# Redesigning a nanobody against an antibiotic biosynthesis monooxygenase

The target was an antibiotic biosynthesis monooxygenase from Pseudomonadota.

Target sequence: MLNDVAKAHTVVAILQAAEGKEEALKQALIEVIEPSRKEKQCIEYKLHQDKNNPGQFILYENWQSAEGHVEQFKKPYITALAEQLKELLAKPYQVFFATELP

Starting nanobody, numbered sequentially rather than by an antibody scheme: EVQLVESGGGLVEAGGSLRLSCVASGLDLAEFSLAWFRQVPGQEREFVSHITVLFGLEYYADSVKGRFTISRDNAKNAMYLQMNELKPDDTAVYYCAAWPGSRGFGQPPDVENFWGQGTQVTVSS

This is the structural model for those sequences.
């Protein structure tokens, strides 16, 4: 029974590539998957492509805590991604923070 | 017990500069999107600038691009707006706003959000 431990901090991010930037955004997001999975606080980190909108990408992440997730954003590989995103997105990305329901 | 408190407003001559601060208590801004809005009495609240949660991507209203710079300092639990080349049309009460995660900007969020009480900026000609 795992309902007695602190629930994972779930993050869902949705990113839409600017026109003509679909492959560049895809590759930029792929490059952070393995480093993200190696973070001590990362439970899982999965990238998905929207089947009906191939320029839209979805990150599904679970972290041991919100603080652990925030620490990722101090890492050089994430600050590099942030710089790339300035020119890759059609619109501001969306981020949802969630708790799993039993 | 959540509060956002703006400061740094005042009277300044056209062409001058001001730096606004928004300091939070009762919440940790690290997982919040942050924005500045402004309002002239009798008019609708106007978007000024937004800095996204996590990646810190910056967005600006066309009327302030190149003159205003938004930033955040999570260690101080604060957001800032550096306002340069101020014009009389920038006169307004400036409000900071925060909401969890990130949503489409320019729309009222459908989640709990927080607002400061405002700080007056007056730009004289």
């Amino acid at each position: 029974m795992l309902n007695d431990v602190a629930k994972a901090h779930t993050v869902v991010a949705i990113l839409q590539a600017a026109e003509g930037k679909e492959e560049a955004l895809k590759q930029a997001l792929i490059e952070v998957i393995e480093p993200s999975r190696k973070e001590k606080q990362c439970i899982e980190y999965k990238l998905h492509q929207d089947k009906n909108n191939p320029g839209q990408f979805i990150l599904y992440e679970n972290w041991q805590s919100a603080e652990g997730h925030v620490e990722q954003f101090k890492k050089p590989y994430i600050t590099a991604l942030a710089e790339q995103l300035k020119e890759l997105l059609a619109k501001p990305y969306q981020v949802f923070f969630a708790t799993e329901l039993p | 017990e959540v509060q956002l408190v703006e400061s740094g407003g005042g009277l300044v001559e056209a062409g001058g500069s001001l730096r606004l601060s928004c300091v939070a208590s009762g919440l940790d801004l690290a997982e919040f999107s942050l924005a500045w809005f402004r309002q002239v009495p009798g008019q609708e609240r106007e978007f000024v600038s937004h800095i996204t949660v996590l990646f810190g991507l910056e967005y600006y209203a066309d009327s302030v691009k190149g003159r205003f710079t938004i930033s955040r300092d999570n260690a101080k639990n604060a957001m800032y707006l550096q306002m340069n080349e101020l014009k009389p049309d920038d006169t307004a009460v400036y409000y900071c706003a925060a909401w969890p995660g990130s949503r489409g900007f320019g729309q009222p969020p459908d989640v709990e959000n927080f607002w400061g009480q405002g700080t007056q900026v007056t730009v004289s000609s």

Every structure and binding outcome below comes from computation, not from experimental measurement.

## Round 1: F55L

F55L, in CDR2, was predicted to weaken binding. The nanobody's Phe55 had rested against the target's helical residues Phe73, Ile78, Leu81, Ala82 and Leu85, and against Tyr93. Leucine kept the backbone hydrogen bond to Tyr93 but lost Ile78, Leu81 and Leu85, suggesting that it was too small to span this hydrophobic patch.

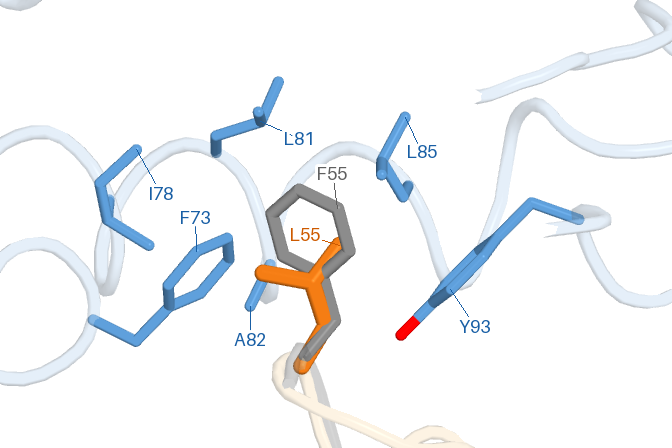
F55L beside the target's Phe73, Ile78, Leu81, Leu85 and Tyr93, with the old side chain in gray, the new one in orange and target residues in blue. Dashes in these pictures mark polar contacts in a single prediction; the description keeps to bonds found in a majority of the models.

## Round 2: E31T, L54V, F55A and Y59W

With E31T, L54V, F55A and Y59W, predicted affinity fell sharply. No reliable complex emerged, so only the old contacts offer clues. In the template, the best design so far, Leu54 touched the target's His69, Phe73, Val95 and Phe97. Shrinking both it and Phe55 probably removed much of the hydrophobic contact, though the other substitutions may have contributed.

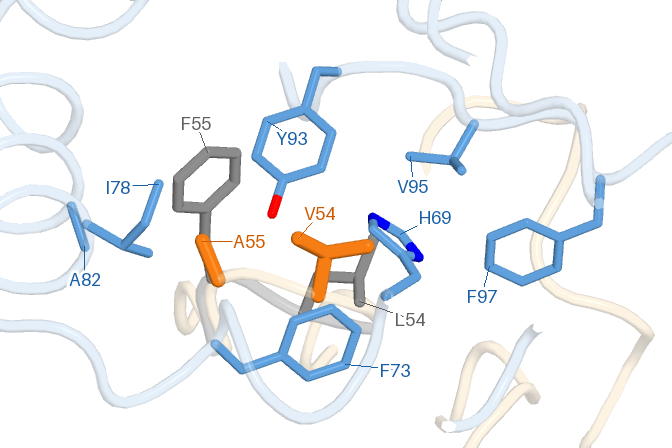
F55A and L54V among the target's His69, Phe73, Ile78, Tyr93 and Phe97.

## Round 3: G56K, Y59D, G101H and R103Y

The combination of G56K, Y59D, G101H and R103Y brought a large predicted loss. Its binding mode was uncertain. The nanobody's Gly56 had lain near the target's Tyr93, and Gly101 near Val95 and Phe97, where long or bulky replacements may not have fitted. Also at stake were Tyr59's contact with the target's Pro92 and Arg103's hydrogen bond to the Val95 backbone.

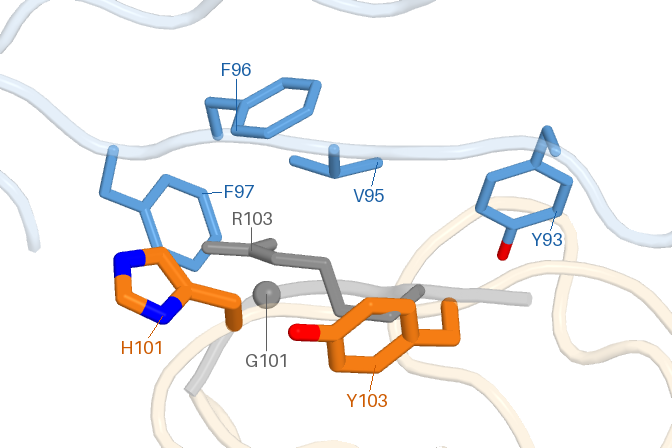
R103Y and G101H, overlaid on the template's pose, near the target's Tyr93, Val95, Phe96 and Phe97.

## Round 4: A30V, E31Y, R103I and G104D

Together, A30V, E31Y, R103I and G104D were predicted to strengthen binding, and this design became the template. In CDR1, Val30 kept alanine's contact with the target's Val70. Glu31 had only grazed the target, whereas Tyr31 settled against Ala66 and Val70, a nonpolar surface that plausibly suited a ring better than a charge.

In CDR3, Ile103 gave up arginine's contacts with the target's Val95 and Phe96, Asp104 brushed Gln94, and the unchanged Phe105 reached Pro92. No single substitution can take the credit.

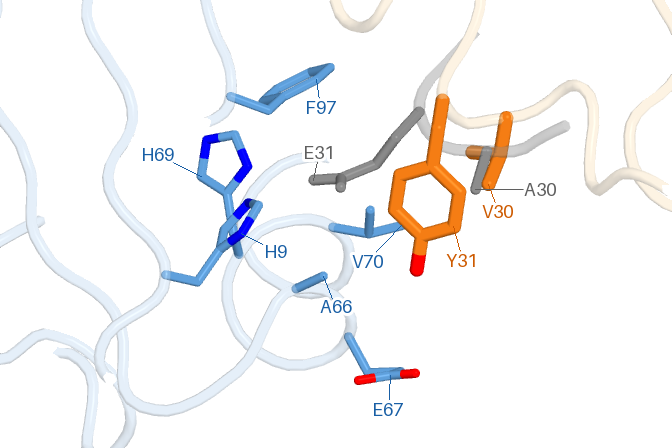
E31Y and A30V beside the target's Ala66, His69, Val70 and Phe97.

## Round 5: T52L, F55I, Y59L and D104Q

Predicted affinity dropped steeply with T52L, F55I, Y59L and D104Q. The variant could not be placed reliably on the target. Leucine lacks the hydroxyl with which the nanobody's Thr52 could hydrogen-bond to the target's Tyr93, and the aromatic rings at 55 and 59 were gone too. Any of these changes may have loosened CDR2.

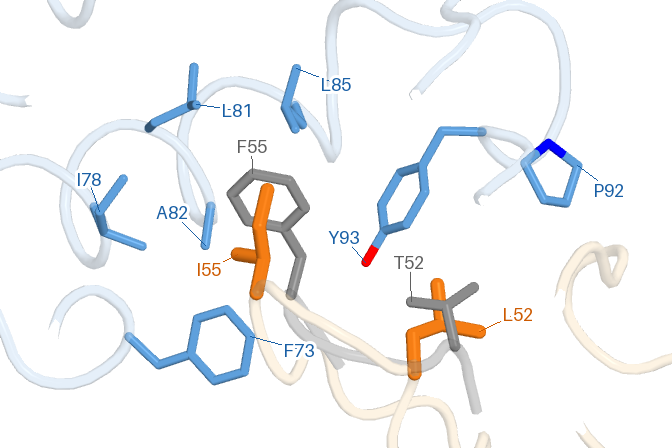
F55I and T52L near the target's Phe73, Ile78, Leu85, Pro92 and Tyr93.

## Round 6: T52F, L54Y, F55I and L57V

T52F, L54Y, F55I and L57V were collectively predicted to be harmful. Tyr54 reached the target's Val11 and Ala13 and hydrogen-bonded to Glu61, while Val57 gained Ala82, Leu85 and Lys86. However, Tyr54 left Phe73 and Phe97, Ile55 lost Phe73 and Ile78, and Phe52 lacked threonine's hydrogen bond to Tyr93. The nanobody's Ser102 also lost its backbone pairing with the target's Val95. The new contacts apparently did not make up for the old.

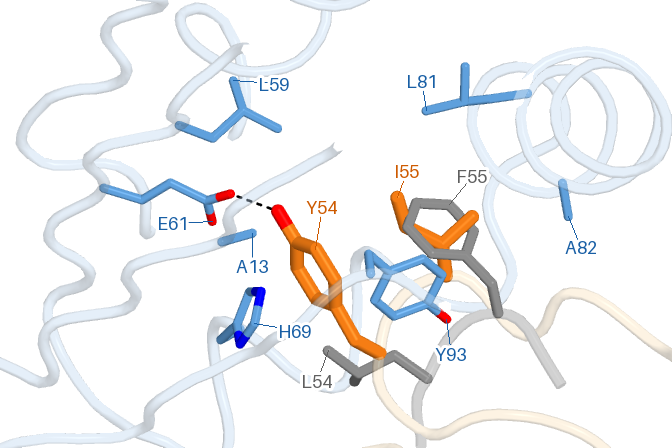
L54Y and F55I with the target's Ala13, Glu61, His69, Leu81 and Tyr93.

## Round 7: G106E

G106E left predicted affinity about the same and was not kept. Neither glycine nor glutamate at this CDR3 position touched the target consistently. The neighboring Phe105 slipped off the target's Pro92, with little apparent cost.

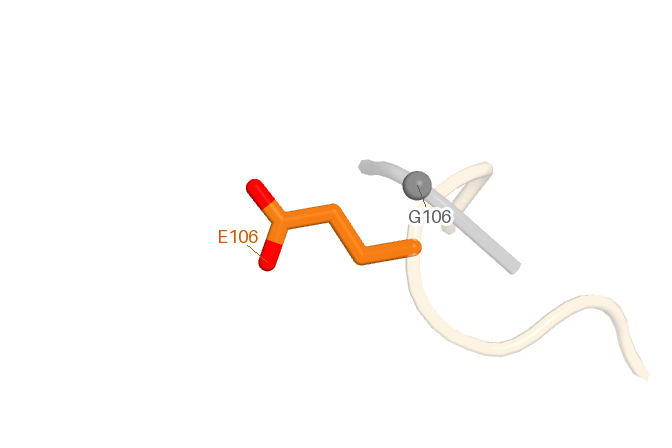
G106E, with no target residue close enough to be drawn.

## Round 8: G101P

Predicted affinity rose with G101P, which joined the template. Glycine had only skimmed the target's Val95 and Phe97. Proline lay against both and formed a backbone-to-backbone hydrogen bond with Val95, while the adjacent Ser102 gained a backbone hydrogen bond to Gln94 and contact with Phe96. Proline restricts backbone motion, so it may have held CDR3 in a shape suited to the target's strand while adding nonpolar surface.

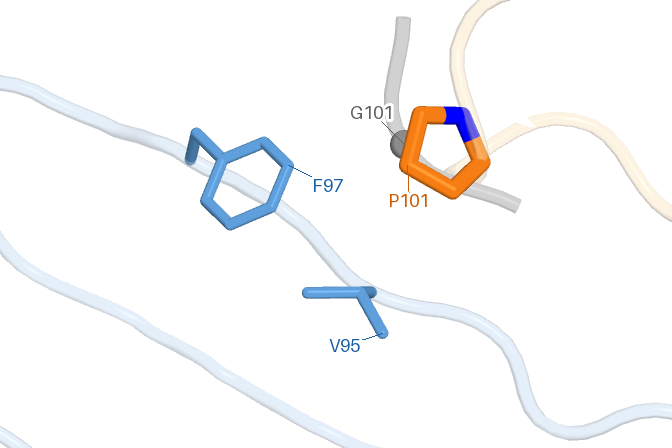
G101P beside the target's Val95 and Phe97.

## Round 9: Y31S, L54F, L57Y and Y59F

A large predicted loss followed Y31S, L54F, L57Y and Y59F. There was no dependable pose to inspect. Serine was probably too small to replace Tyr31 against the target's Ala66, Val70 and Phe97. Rings in place of the leucines at 54 and 57 may also have crowded CDR2 against the target.

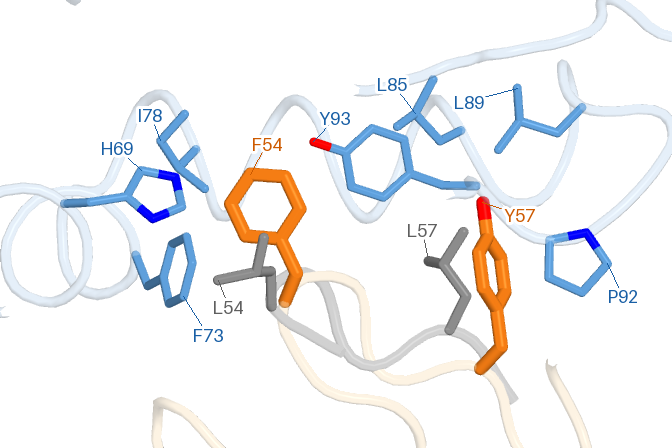
L54F and L57Y near the target's His69, Phe73, Leu85 and Tyr93.

## Round 10: V53M

V53M alone was predicted to weaken binding greatly. The nanobody's Val53 had touched the target's Val95 and Phe97. Methionine retained Phe97 and the backbone hydrogen bond to Tyr93 but lost Val95, and the nanobody's Tyr31 and Leu54 both came away from Phe97. The longer side chain seems to have disturbed its neighbors, so hydrophobicity alone was not enough here.

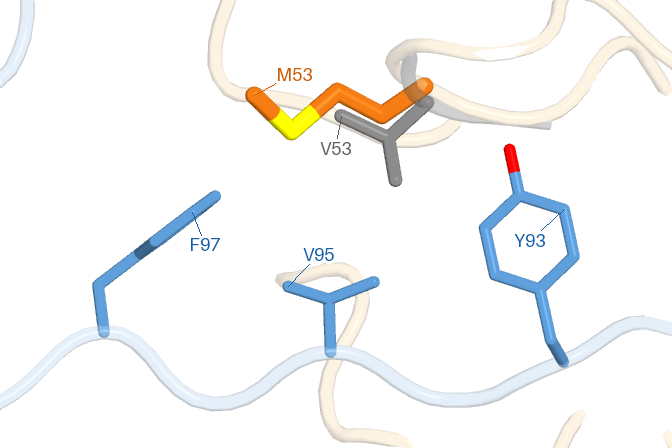
V53M with the target's Tyr93, Val95 and Phe97.

## Round 11: F32Y, V53P, L54G and P101A

Combining F32Y, V53P, L54G and P101A sent predicted affinity far down. Position 32 stayed clear of the target, but Pro53 lost the target's Val95, Ala101 lost Phe97, and Gly54 had no side chain to replace leucine's packing. CDR1 also withdrew from the target's Val70, and Phe55 from Phe73. Thinning the nonpolar center of the interface probably unsettled its surroundings.

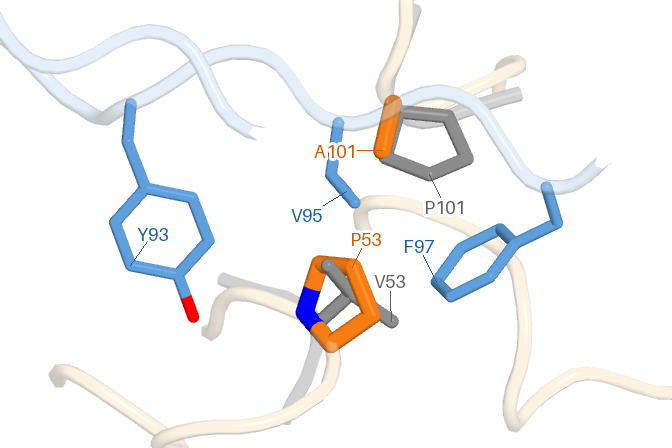
P101A and V53P beside the target's Tyr93, Val95 and Phe97.

## Round 12: S102N

S102N produced a predicted loss. Like serine, asparagine made backbone hydrogen bonds with the target's Gln94 and Val95 and touched Phe96, so the contacts do not explain the difference.

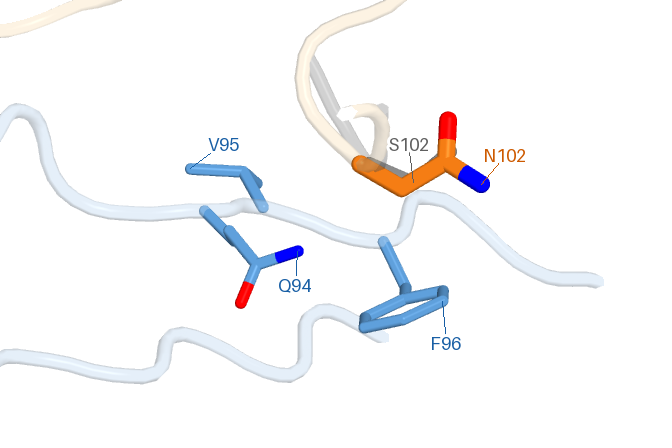
S102N alongside the target's Gln94, Val95 and Phe96.

## Round 13: G106E, P108L, P109T and V111E

The CDR3 substitutions G106E, P108L, P109T and V111E were predicted to be helpful, and all entered the template. This time Glu106 formed a salt bridge with the target's Lys91, while positions 108, 109 and 111 still made no steady contact. Replacing two prolines may have let the loop bring glutamate within reach. G106E alone had been neutral in round 7, but that was before G101P, so the source of the gain remains uncertain.

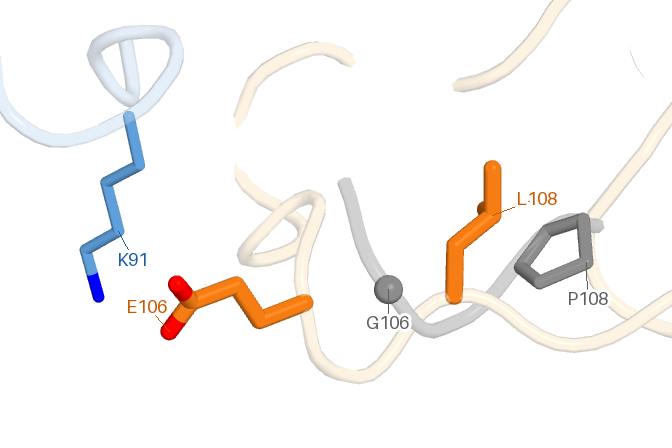
G106E and P108L, shown with the target's Lys91.

## Round 14: Y31S, H50G, L54P and L57S

Y31S, H50G, L54P and L57S were predicted to be very harmful. No trustworthy complex was obtained. In the template, His50 touched the target's Pro92, and Leu57 covered Ala82, Leu85 and Tyr93. Trimming these along with Tyr31 likely stripped away packing, and proline at 54 may have distorted CDR2.

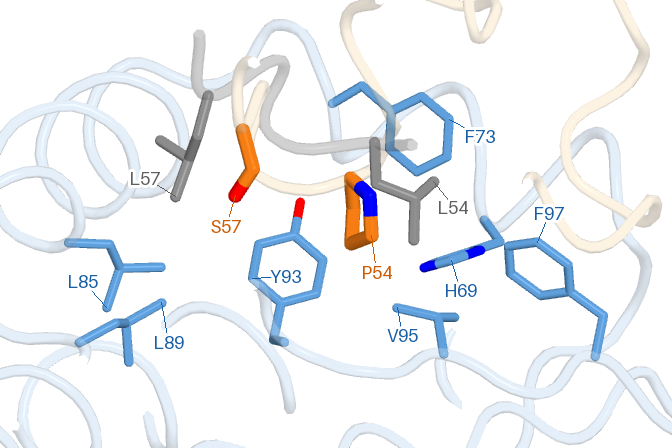
L54P and L57S near the target's His69, Phe73, Leu85, Tyr93 and Val95.

## Round 15: Y31E, F55Y, Y59N and D104Q

Predicted affinity fell with Y31E, F55Y, Y59N and D104Q. Glu31 lost the target's Ala66 and Val70, and Asn59 only grazed Pro92. Tyr55 kept just Ile78 and Tyr93, perhaps because its hydroxyl suited the hydrophobic patch poorly. The template's Asp104 had formed a salt bridge with the target's Lys91, which glutamine traded for a hydrogen bond to Gln94. The nanobody's Glu106 also stopped packing against that lysine.

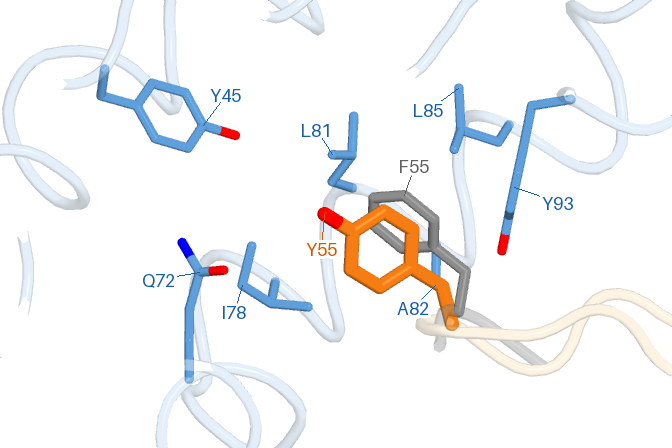
F55Y among the target's Ile78, Leu81, Ala82, Leu85 and Tyr93.

## Round 16: Y31L, V53I, D104N and F105W

The set Y31L, V53I, D104N and F105W was predicted to weaken binding. Ile53 and Trp105 preserved their predecessors' contacts, but Leu31 missed the target's Ala66 and Val70, and Pro101 lost Phe97. Uncharged Asn104 reduced the salt bridge with the target's Lys91 to a hydrogen bond. As in round 15, the loss of tyrosine's reach and aspartate's charge offered a plausible explanation.

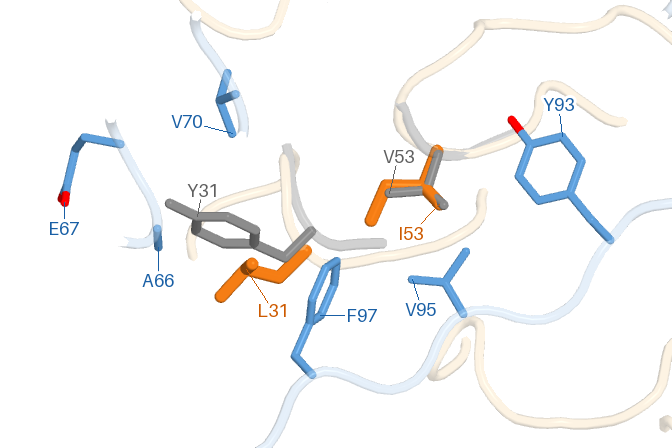
V53I and Y31L near the target's Ala66, Val70, Val95 and Phe97.

## Round 17: Y59F

Y59F was predicted to be harmless but no real improvement, so the template kept tyrosine. Both rings rested on the target's Pro92, suggesting that the hydroxyl contributed little.

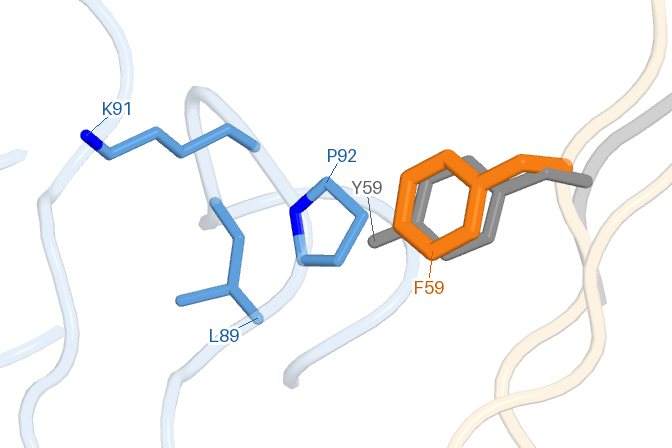
Y59F beside the target's Leu89, Lys91 and Pro92.

## Round 18: Y31H, T52Q, L54R and L57E

With Y31H, T52Q, L54R and L57E came a steep fall in predicted affinity. Arg54 formed a salt bridge with the target's Glu61, and Gln52 hydrogen-bonded to the Tyr93 backbone. Yet Arg54 lost Phe97, Glu57 lost Leu85, His31 lost Ala66 and Val70, and Phe55 left Phe73. Placing charges against this largely nonpolar surface may have cost more than the salt bridge returned.

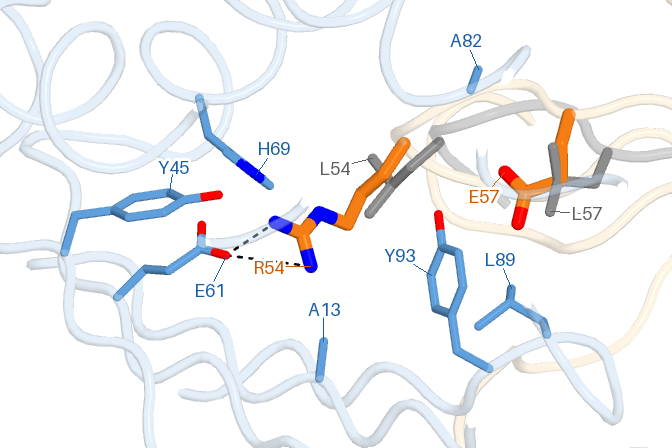
L54R and L57E with the target's Glu61, His69, Ala82 and Tyr93.

## The final design

The best design was the template from round 13, carrying A30V, E31Y, G101P, R103I, G104D, G106E, P108L, P109T and V111E. It was predicted to bind far more strongly than the starting nanobody, with a confidently modelled interface.

Final sequence: EVQLVESGGGLVEAGGSLRLSCVASGLDLVYFSLAWFRQVPGQEREFVSHITVLFGLEYYADSVKGRFTISRDNAKNAMYLQMNELKPDDTAVYYCAAWPPSIDFEQLTDEENFWGQGTQVTVSS

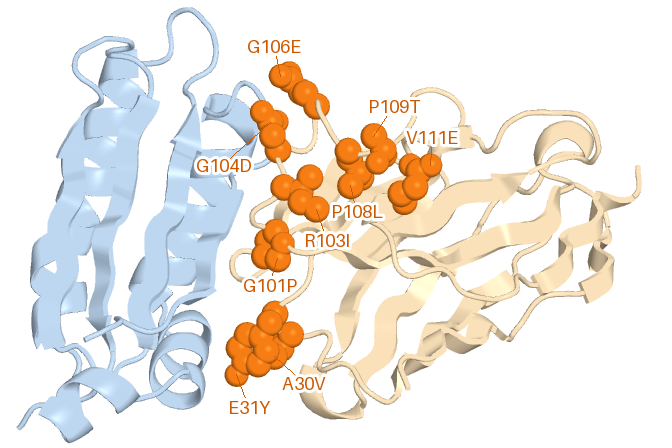
The whole final complex, with the target in pale blue, the nanobody in pale orange and side chains that differ from the start as orange spheres.

## What this target wants from a binder

The predictions favor a closely fitted hydrophobic CDR2. The nanobody's Phe55 covered the target's helical patch from Phe73 to Leu85, and compact Val53 sat against Val95 and Phe97. Leu54 and Leu57 extended that packing, Thr52 hydrogen-bonded to the target's Tyr93, and either tyrosine or phenylalanine at 59 suited Pro92.

In CDR3, they favor proline at 101 and serine at 102, paired with the target's strand around Val95. With less certainty, since these arrived in groups, they also favor tyrosine at 31 against the target's Ala66 and Val70, and acidic residues at 104 and 106 near Lys91.

The clearest substitutions to avoid, each a predicted loss on its own, are F55L, V53M and S102N. The combined changes also argue against shrinking CDR2's hydrophobic side chains or making them charged, even when doing so creates a new polar contact.